# An antibody Fv against an Anopheles atroparvus HD domain-containing protein

Target, the HD domain-containing protein: MAGITSEELLKTYTKCVNFAAIKHRNQRRLDTEQTPYVNHPIGVAYILTAEAGVTNLEVLQAAILHDTVEDTETTFEEIETHFGATVRSLVQERHDC

Starting Fv, numbered sequentially along each chain: VH: EVHLVESGGALVKPGGSLKLSCAASGFLLMYFHFSWVRQTPDKRLEWVATIKSDGKNTYYPDSVKGQFTISRDNAKNTLYLQMSSLKSEDTAMYYCSITQHRMPLYWGQGTSVTVSS VL: DVLMTQTPLSLPVSLGDQASISCKSSQSLVDFLGLNYLEWYLQKPGQSPKLLVYKASNRYSGVPDRFSGSGSGTDFTLKISRVEAEDLGTYYCFQSRYRPWAFGGGTKLEIK

A model of the two together, with the target as the first chain:
């Protein structure tokens, strides 16, 4: 919290959402409407904030990114470069199972 | 709209080989992961292969690793399962499926493989 | 490997009854995001399996609301509030938290 402004936090979160949207751009959910896949990780982040009261930035970024390595060309190194080692670690721990 | 049709199932002698195909229509397959799942005569279901949308990453359980090979030809909208060194335990109905978020979503109707002398 | 245990093996019912099917895993299927990697499928006679419920509790598109999934971690339940003839068949749970992915042994829902 110290040293990060609300503006910086918003910019960093929005960057993460945009990154995931680009990575999932060609992926569709297999439902009757074939909606963009990125709705799923955004929905996970929404439930964490709105229903569970989770507001930790790095946990929310990991929720947004959790299928990027598994389902797209994204690498763990790319995640670390853009979002830091903690976010990479969270995504990697889930993926490695 | 979405349609998966498996083919290539046959009666094969033990030790033989067989290549199954899964023709897909109604959507762009190159954006999806795919799996093969088999159902043995006792009605048990077993996951046997997954190929990711990149066409490079493949996964198998130990029971068929080195025996089965999953592949895809995105230009033909077709998936394959190459099976070798077939045993009586490989007798099953083989389904292909579209896999998303680690789960088979849409399944074909299956193709029957019987391994018997 | 994760062992998936379904009970009962066979569940005879009368139409209109409530039915309840249990699935237990030998390892926890929930991740740090609270997602449970557990699905329910129905295979009607002569057909391939069809998805009913994903991630433990979410009904798939077009599935009637008399189906509900619940549970977390290692213990999961599928309930049918009022069984109809089209619900007959074999129900399978499926886990994809850990490779190799695995199905339960199945529960046959049939008329008494």
């Amino acid at each position: 919290m110290a040293g990060i402004t609300s503006e910086e936090l918003l910019k960093t979160y929005t960057k993460c959402v945009n990154f995931a949207a680009i990575k999932h751009r060609n992926q569709r959910r297999l439902d009757t409407e074939q909606t963009p896949y990125v709705n799923h990780p955004i929905g996970v982040a929404y439930i964490l904030t709105a229903e569970a009261g989770v507001t930790n930035l790095e946990v929310l970024q990991a929720a947004i990114l959790h299928d990027t390595v598994e389902d797209t060309e994204t690498t763990f190194e790319e995640i670390e470069t853009h979002f830091g080692a903690t976010v990479r670690s969270l995504v990697q721990e889930r993926h490695d199972c | 709209e979405v349609h998966l049709v498996e083919s290539g199932g046959a009666l094969v002698k033990p030790g033989g080989s067989l290549k199954l195909s899964c023709a897909a229509s109604g959507f762009l397959l190159m954006y999806f992961h795919f799996s093969w799942v088999r159902q043995t005569p006792d009605k048990r279901l077993e996951w046997v292969a997954t190929i990711k949308s990149d066409g490079k990453n493949t996964y198998y359980p130990d029971s068929v690793k080195g025996q089965f090979t999953i592949s895809r030809d995105n230009a033909k909208n077709t998936l394959y399962l190459q099976m070798s060194s077939l045993k009586s335990e490989d007798t099953a109905m083989y389904y292909c499926s579209i896999t998303q978020h680690r789960m088979p979503l849409y399944w074909g109707q299956g193709t029957s493989v019987t391994v018997s002398s | 490997d994760v062992l998936m245990t379904q009970t009962p093996l066979s569940l005879p019912v009368s139409l209109g009854d409530q039915a309840s099917i249990s699935c237990k895993s030998s390892q926890s299927l929930v991740d740090f995001l609270g997602l449970n990697y557990l699905e329910w499928y129905l295979q009607k006679p002569g057909q391939s399996p069809k998805l009913l419920v994903y991630k433990a509790s979410n009904r798939y598109s077009g599935v009637p609301d008399r189906f509900s999934g619940s549970g977390s971690g290692t213990d999961f339940t599928l309930k049918i509030s009022r069984v109809e003839a089209e619900d007959l068949g074999t129900y399978y749970c499926f886990q994809s938290r850990y490779r190799p992915w695995a199905f339960g042994g199945g529960t046959k829902l049939e008329i008494k």

All structures and outcomes here are computed predictions, not experimental measurements.

## The heavy-chain loops and Arg94

Putting asparagine in place of H:Ser53 and glutamate in place of H:Gln100 raised predicted affinity (H: and L: mark the heavy and light chains; target residues have no prefix). The glutamate gave up a hydrogen bond to the Arg28 backbone but kept one to Leu30 and formed a salt bridge with Arg29. H:Asn53 reached the Asn26 backbone. An acid suits this arginine-bearing loop, though either mutation could have helped. This design became the incumbent.

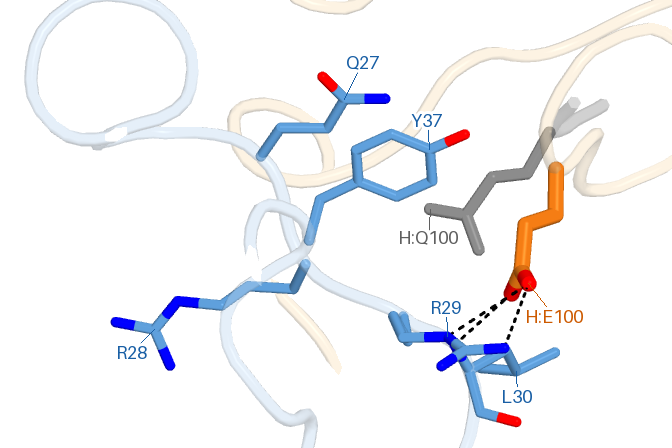
Glutamate (orange) in place of H:Gln100 (gray), with target residues Arg28, Arg29, Leu30 and Tyr37 in blue. In every panel, a dashed line is a polar contact in that particular model; the description keeps to bonds found in a majority of the models.

According to the model, isoleucine in place of H:Tyr59 with phenylalanine in place of L:Tyr37 left binding about the same. The isoleucine lost the tyrosine's contact with Glu70, while the phenylalanine still lay against Arg94 but had no hydroxyl to bond with it. Both interactions seemed dispensable, unless new bonds from L:Arg97 to the target backbone compensated. The incumbent stayed.

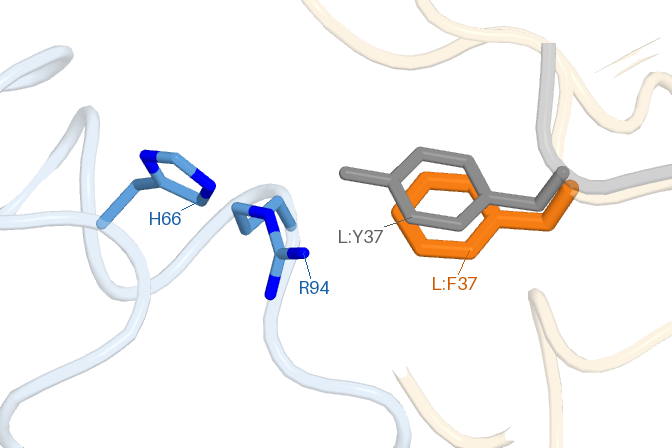
Phenylalanine in place of L:Tyr37, near His66 and Arg94.

The modeled complex suggested that leucine in place of H:Phe32 and phenylalanine in place of H:Tyr106 loosened binding. The ring of H:Phe32 had nestled among Arg28, Arg29, Leu30 and Gln34; leucine only grazed Leu30, and the neighboring H:Tyr31 lost its backbone bond to Arg28. H:Phe106 gained contact with Leu30, so the missing ring at H:32 was the likelier cause.

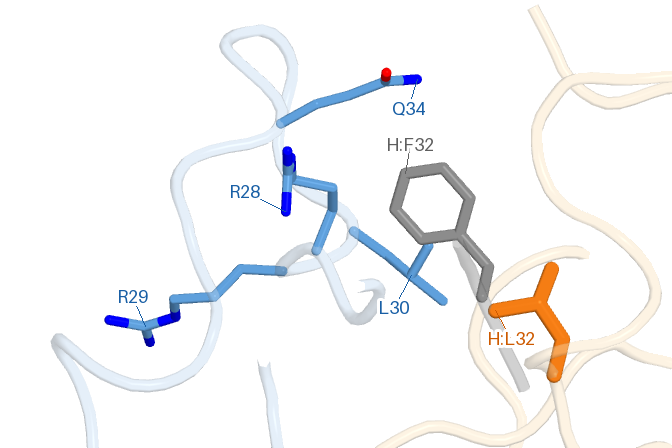
Leucine in place of H:Phe32, beside Arg28, Arg29, Leu30 and Gln34.

With arginine in place of L:Asp31 and glutamine in place of L:Tyr37, the Fv was expected to associate less readily than the incumbent. The arginine bonded to the Arg94 backbone, which the aspartate had hardly approached, but the glutamine lost the tyrosine's hold on that residue altogether. Bringing a positive charge next to Arg94 may have added to the cost.

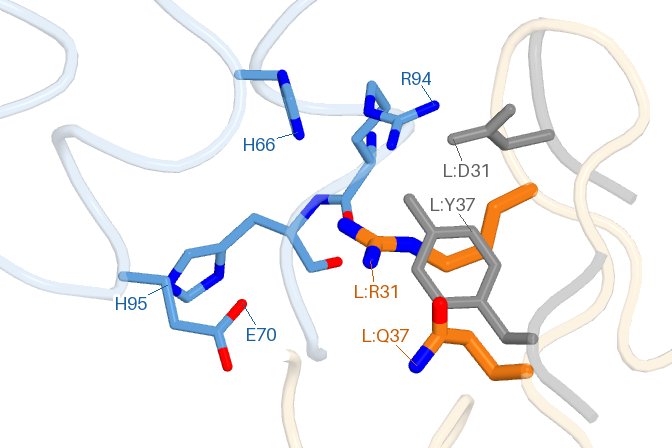
Arginine and glutamine in place of L:Asp31 and L:Tyr37, around His66 and Arg94.

## The helical face and its rim

Our calculations indicated that isoleucine in place of H:His101 with leucine in place of L:Tyr98 disfavored complex formation. Isoleucine still rested against the target's Tyr37 and His40 but could not reproduce the histidine's hydrogen bond to Tyr37. The leucine kept the contact with Cys97. A purely hydrocarbon side chain may sit poorly at H:101, with Asp67 and Asp71 nearby.

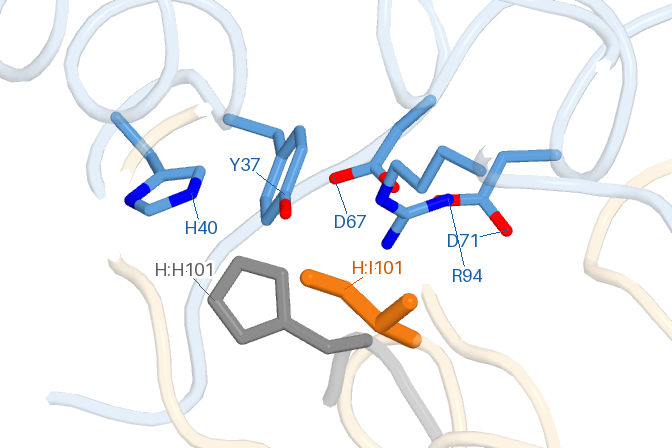
Isoleucine in place of H:His101, among Tyr37, His40, Asp67 and Asp71.

The design with leucine in place of L:Phe32 and tryptophan in place of L:Tyr37 looked like a step backward in the predictions. L:Phe32 had covered a hydrophobic patch formed by Ala62 and Leu90, whereas leucine lay against Glu93, and L:Leu33 slipped off Val44. Tryptophan stayed on Arg94 without the hydrogen bond. Since phenylalanine had shed that bond harmlessly, the uncovered patch or the indole's bulk seemed more likely explanations.

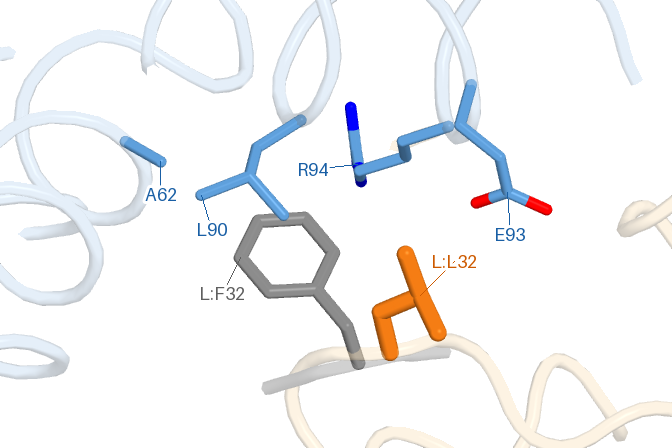
Leucine in place of L:Phe32, near Ala62, Leu90, Glu93 and Arg94.

When phenylalanine went in place of H:Tyr31 and leucine in place of L:Asp31, predicted affinity fell. The phenylalanine preserved the tyrosine's contacts with Asn26 and Arg28, including the backbone bond, and the leucine added contact with Arg94. These local contacts did not explain the decline, although H:His33, H:Asn57 and H:Tyr59 all lost interactions elsewhere.

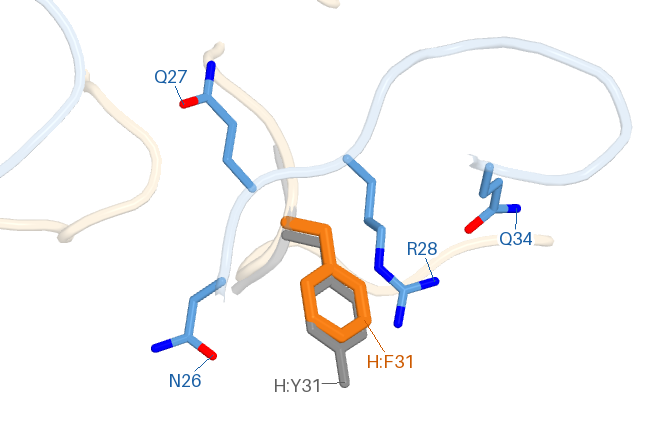
Phenylalanine in place of H:Tyr31, alongside Asn26, Gln27 and Arg28.

## The Arg29 and Glu70 loops and their surroundings

In the model, tyrosine in place of H:Asn57 with aspartate in place of H:Glu100 decreased binding. Aspartate kept the Arg29 salt bridge but, being one methylene shorter, no longer lay along that arginine or bonded to the Leu30 backbone. The tyrosine forfeited the asparagine's bond to the Thr72 backbone. Either loss could have mattered, so reach may count at H:100 as well as charge.

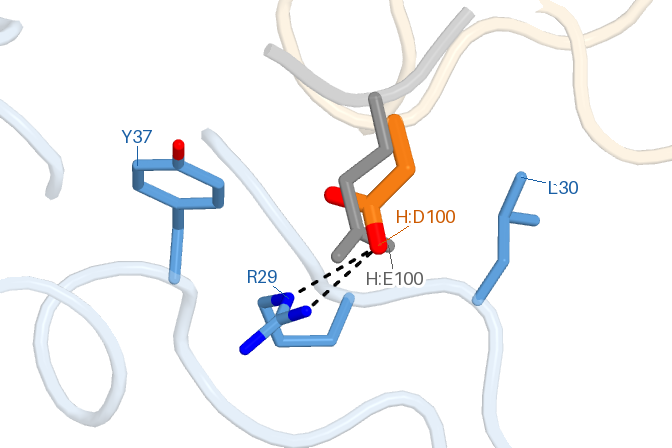
Aspartate in place of H:Glu100, with Arg29, Leu30 and Tyr37.

The modeled complex suggested that aspartate in place of L:Tyr37 and tyrosine in place of L:Arg97 made little difference to binding. The aspartate exchanged ring contact and a hydrogen bond for a salt bridge with Arg94, plausibly an even trade. L:Tyr97 touched Cys97 as the arginine had. Neither mutation was carried forward.

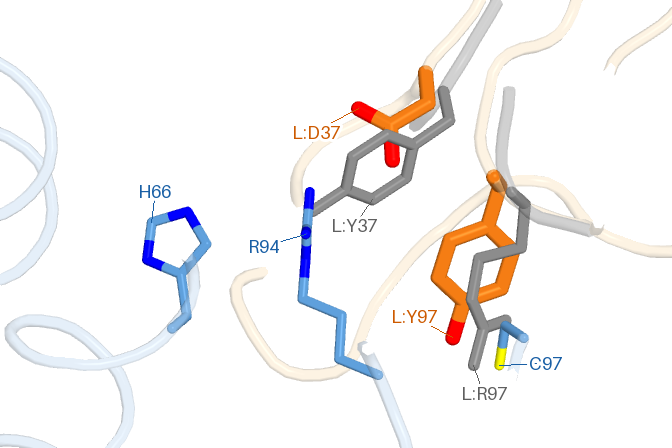
Aspartate and tyrosine in place of L:Tyr37 and L:Arg97, near Arg94 and Cys97.

With asparagine in place of H:His33 and leucine in place of H:Lys52, the Fv was predicted to associate less readily. The histidine had hydrogen-bonded to both Gln27 and Asp71, tying two target loops together, and the smaller asparagine scarcely reached either. Leucine lay against Glu70, Asp71 and Thr72 but gave up the lysine's salt bridges to the two acids. The effects of these two losses could not be separated.

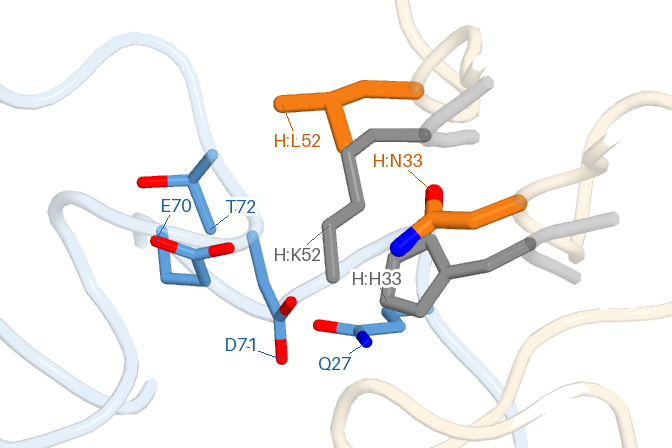
Asparagine and leucine in place of H:His33 and H:Lys52, facing Gln27, Glu70, Asp71 and Thr72.

Our calculations found asparagine in place of H:Lys52 with lysine in place of H:Arg102 roughly neutral toward complex formation. The new lysine preserved the arginine's salt bridge to Glu70, though not its bond to the Arg94 backbone. H:Asn52 traded salt bridges for a bond to the Asp71 backbone, which suggested that H:52 did not need a charge. The incumbent stood.

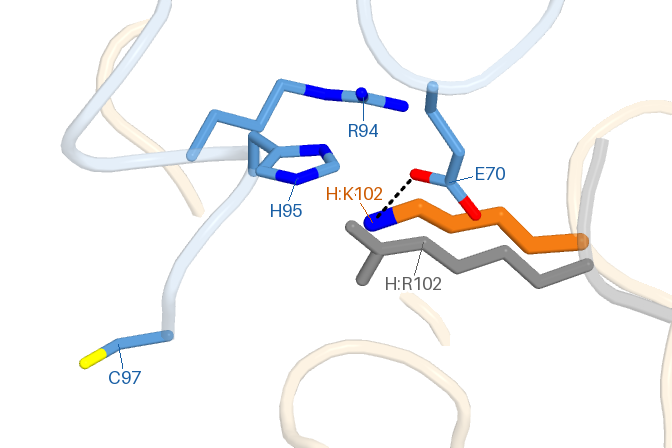
Lysine in place of H:Arg102, near Glu70 and Arg94.

The design with serine in place of H:His101 and asparagine in place of L:Asp31 looked like an improvement in the model. Serine left His40 and stayed against the target's Tyr37, but hydrogen-bonded to Asp71 instead. Next door, H:Arg102 gained a salt bridge to Asp67. L:Asn31 was as peripheral as the aspartate had been. A small polar residue may have let CDR-H3 settle against the acids, though serine was never tried alone. This became the incumbent.

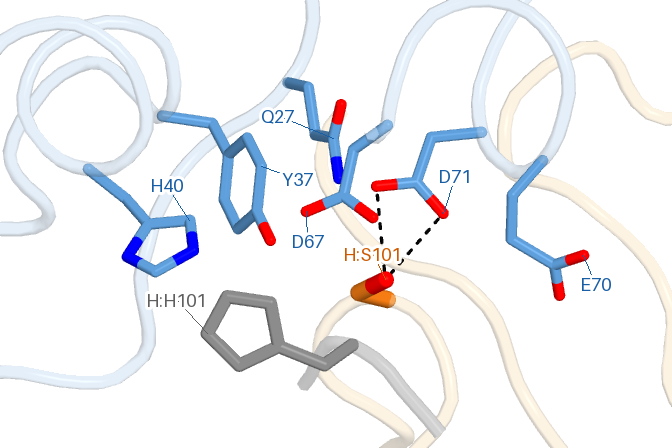
Serine in place of H:His101, among Tyr37, His40, Asp67 and Asp71.

Putting glutamine in place of H:Phe32 and tyrosine in place of H:Asn53 lowered predicted affinity. Glutamine retained Leu30 but lost Arg28 and Gln34. The tyrosine lay on Asn26 and Gln27, exchanging a backbone bond to Asn26 for one to Lys23. As with leucine at H:32, the H:Tyr31 backbone came away from Arg28, suggesting that the phenylalanine ring helped hold CDR-H1 in position.

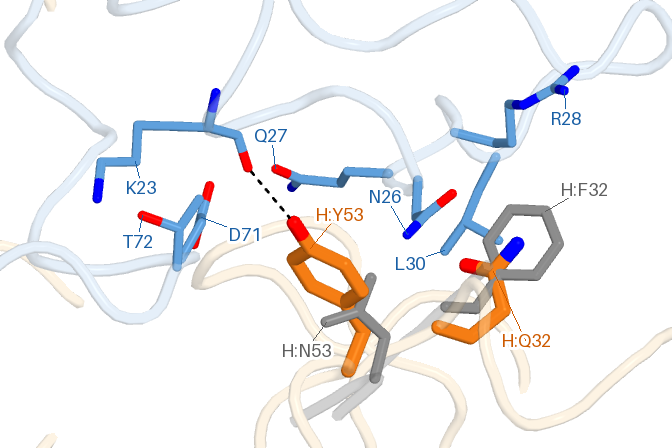
Glutamine and tyrosine in place of H:Phe32 and H:Asn53, with Lys23, Asn26, Arg28 and Leu30.

According to the model, glutamine in place of H:Phe27 with proline in place of H:Arg102 decreased binding sharply. H:Phe27 had only brushed Gln34, and the glutamine made no lasting contact. Proline abolished the Asp67 salt bridge and most of the contact with Glu70. It probably hurt both by removing a charge, which lysine had conserved, and by constraining the CDR-H3 backbone, although H:Phe27 may also have supported its own loop.

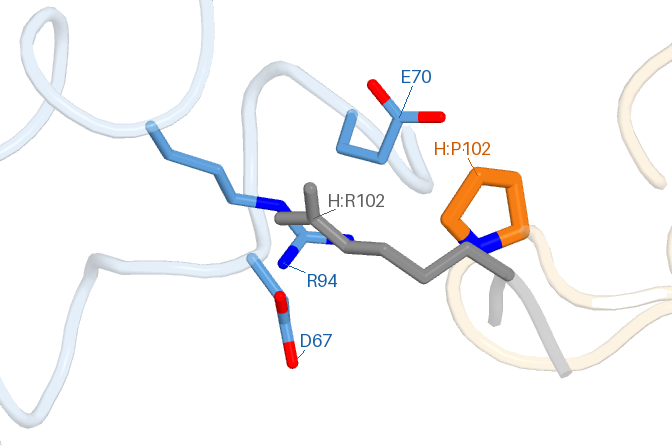
Proline in place of H:Arg102, near Asp67, Glu70 and Arg94.

The modeled complex suggested that leucine in place of H:Lys52 and threonine in place of H:Asp54 tightened binding. Leucine gave up the lysine's bonds to Glu70 and settled on Asp71 and Thr72. Threonine only skimmed Glu73, but H:Lys56 now formed a salt bridge with it, perhaps because the repelling aspartate was gone. The earlier H:Leu52 design had kept that aspartate close to Glu73 and lacked H:His33, so the leucine's value appeared to depend on context. This design became the incumbent.

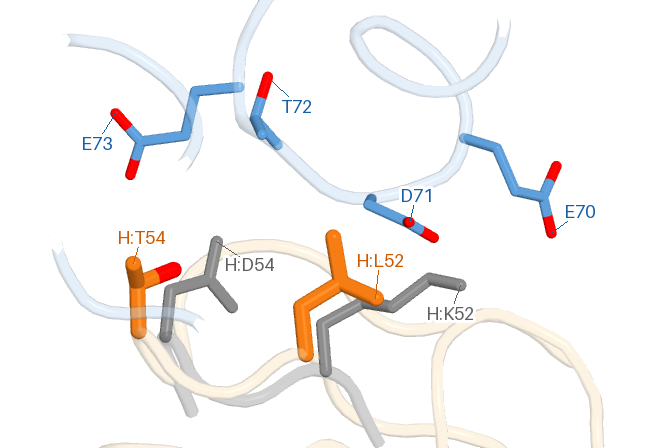
Leucine and threonine in place of H:Lys52 and H:Asp54, along Glu70, Asp71, Thr72 and Glu73.

The design with asparagine in place of H:Tyr31 and tyrosine in place of L:Trp101 looked like a setback in the calculations. Asparagine kept the backbone bond to Arg28 but lost the ring's contact with Asn26, and H:Asn53 let go of Asn26 too. L:Tyr101 gained a hydrogen bond to Glu70, which the tryptophan had scarcely contacted. That apparently did not make up for releasing Asn26 or for losing the tryptophan's bulk.

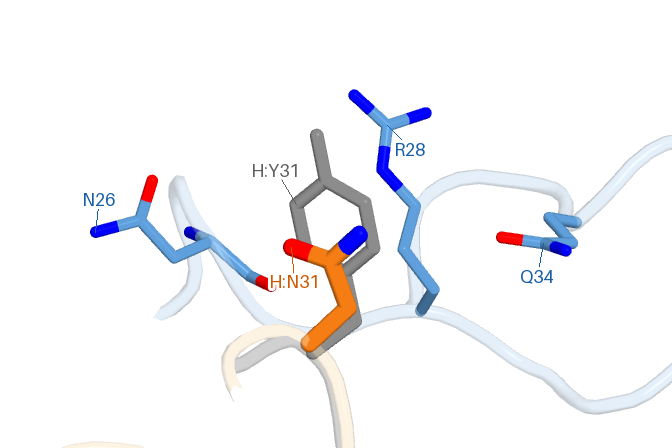
Asparagine in place of H:Tyr31, beside Asn26, Arg28 and Gln34.

## The whole interface

The best design carried H:Leu52, H:Asn53, H:Thr54, H:Glu100, H:Ser101 and L:Asn31. It was predicted to bind far better than the starting Fv, with a confidently modeled interface.

Its sequence: VH: EVHLVESGGALVKPGGSLKLSCAASGFLLMYFHFSWVRQTPDKRLEWVATILNTGKNTYYPDSVKGQFTISRDNAKNTLYLQMSSLKSEDTAMYYCSITESRMPLYWGQGTSVTVSS VL: DVLMTQTPLSLPVSLGDQASISCKSSQSLVNFLGLNYLEWYLQKPGQSPKLLVYKASNRYSGVPDRFSGSGSGTDFTLKISRVEAEDLGTYYCFQSRYRPWAFGGGTKLEIK

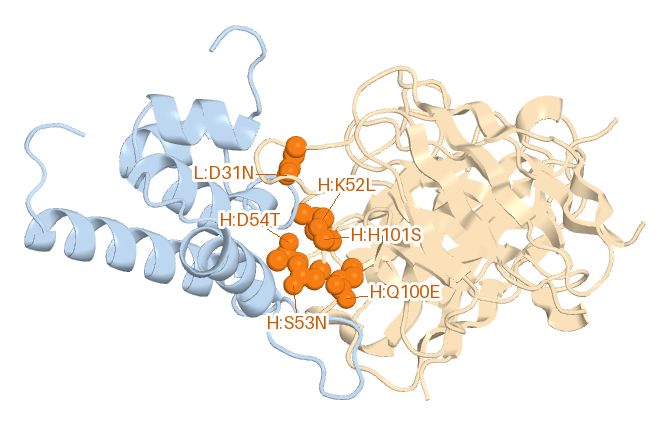
The final complex, with the target pale blue, the binder pale orange and side chains that differ from the start as orange spheres.

The mutations came in pairs, so the preferences at individual positions are inferences. Along the Asn26–Leu30 loop, the predictions favored tyrosine at H:31, an aromatic ring at H:32, asparagine at H:53 to bond with the backbone, and an acid at H:100 long enough to engage both Arg29 and Leu30. H:Ile98, H:Leu105 and H:Tyr106 surrounded Leu30.

Across the acidic stretch from Asp67 to Glu73, they favored a positive charge at H:102, a small hydrogen-bonding residue at H:101 and histidine at H:33. Leucine at H:52 did well alongside a neutral H:54, with H:Lys56 paired to Glu73. On the helical face, they favored keeping L:Phe32 over Ala62 and Leu90, with L:Leu33 and L:Leu35 beside it, while L:Arg97 and L:Arg99 paired with Glu93 and Glu70.

The predictions argued against proline at H:102, isoleucine at H:101, a shorter acid at H:100, arginine or leucine at L:31, and losing the ring of either H:Phe32 or L:Phe32.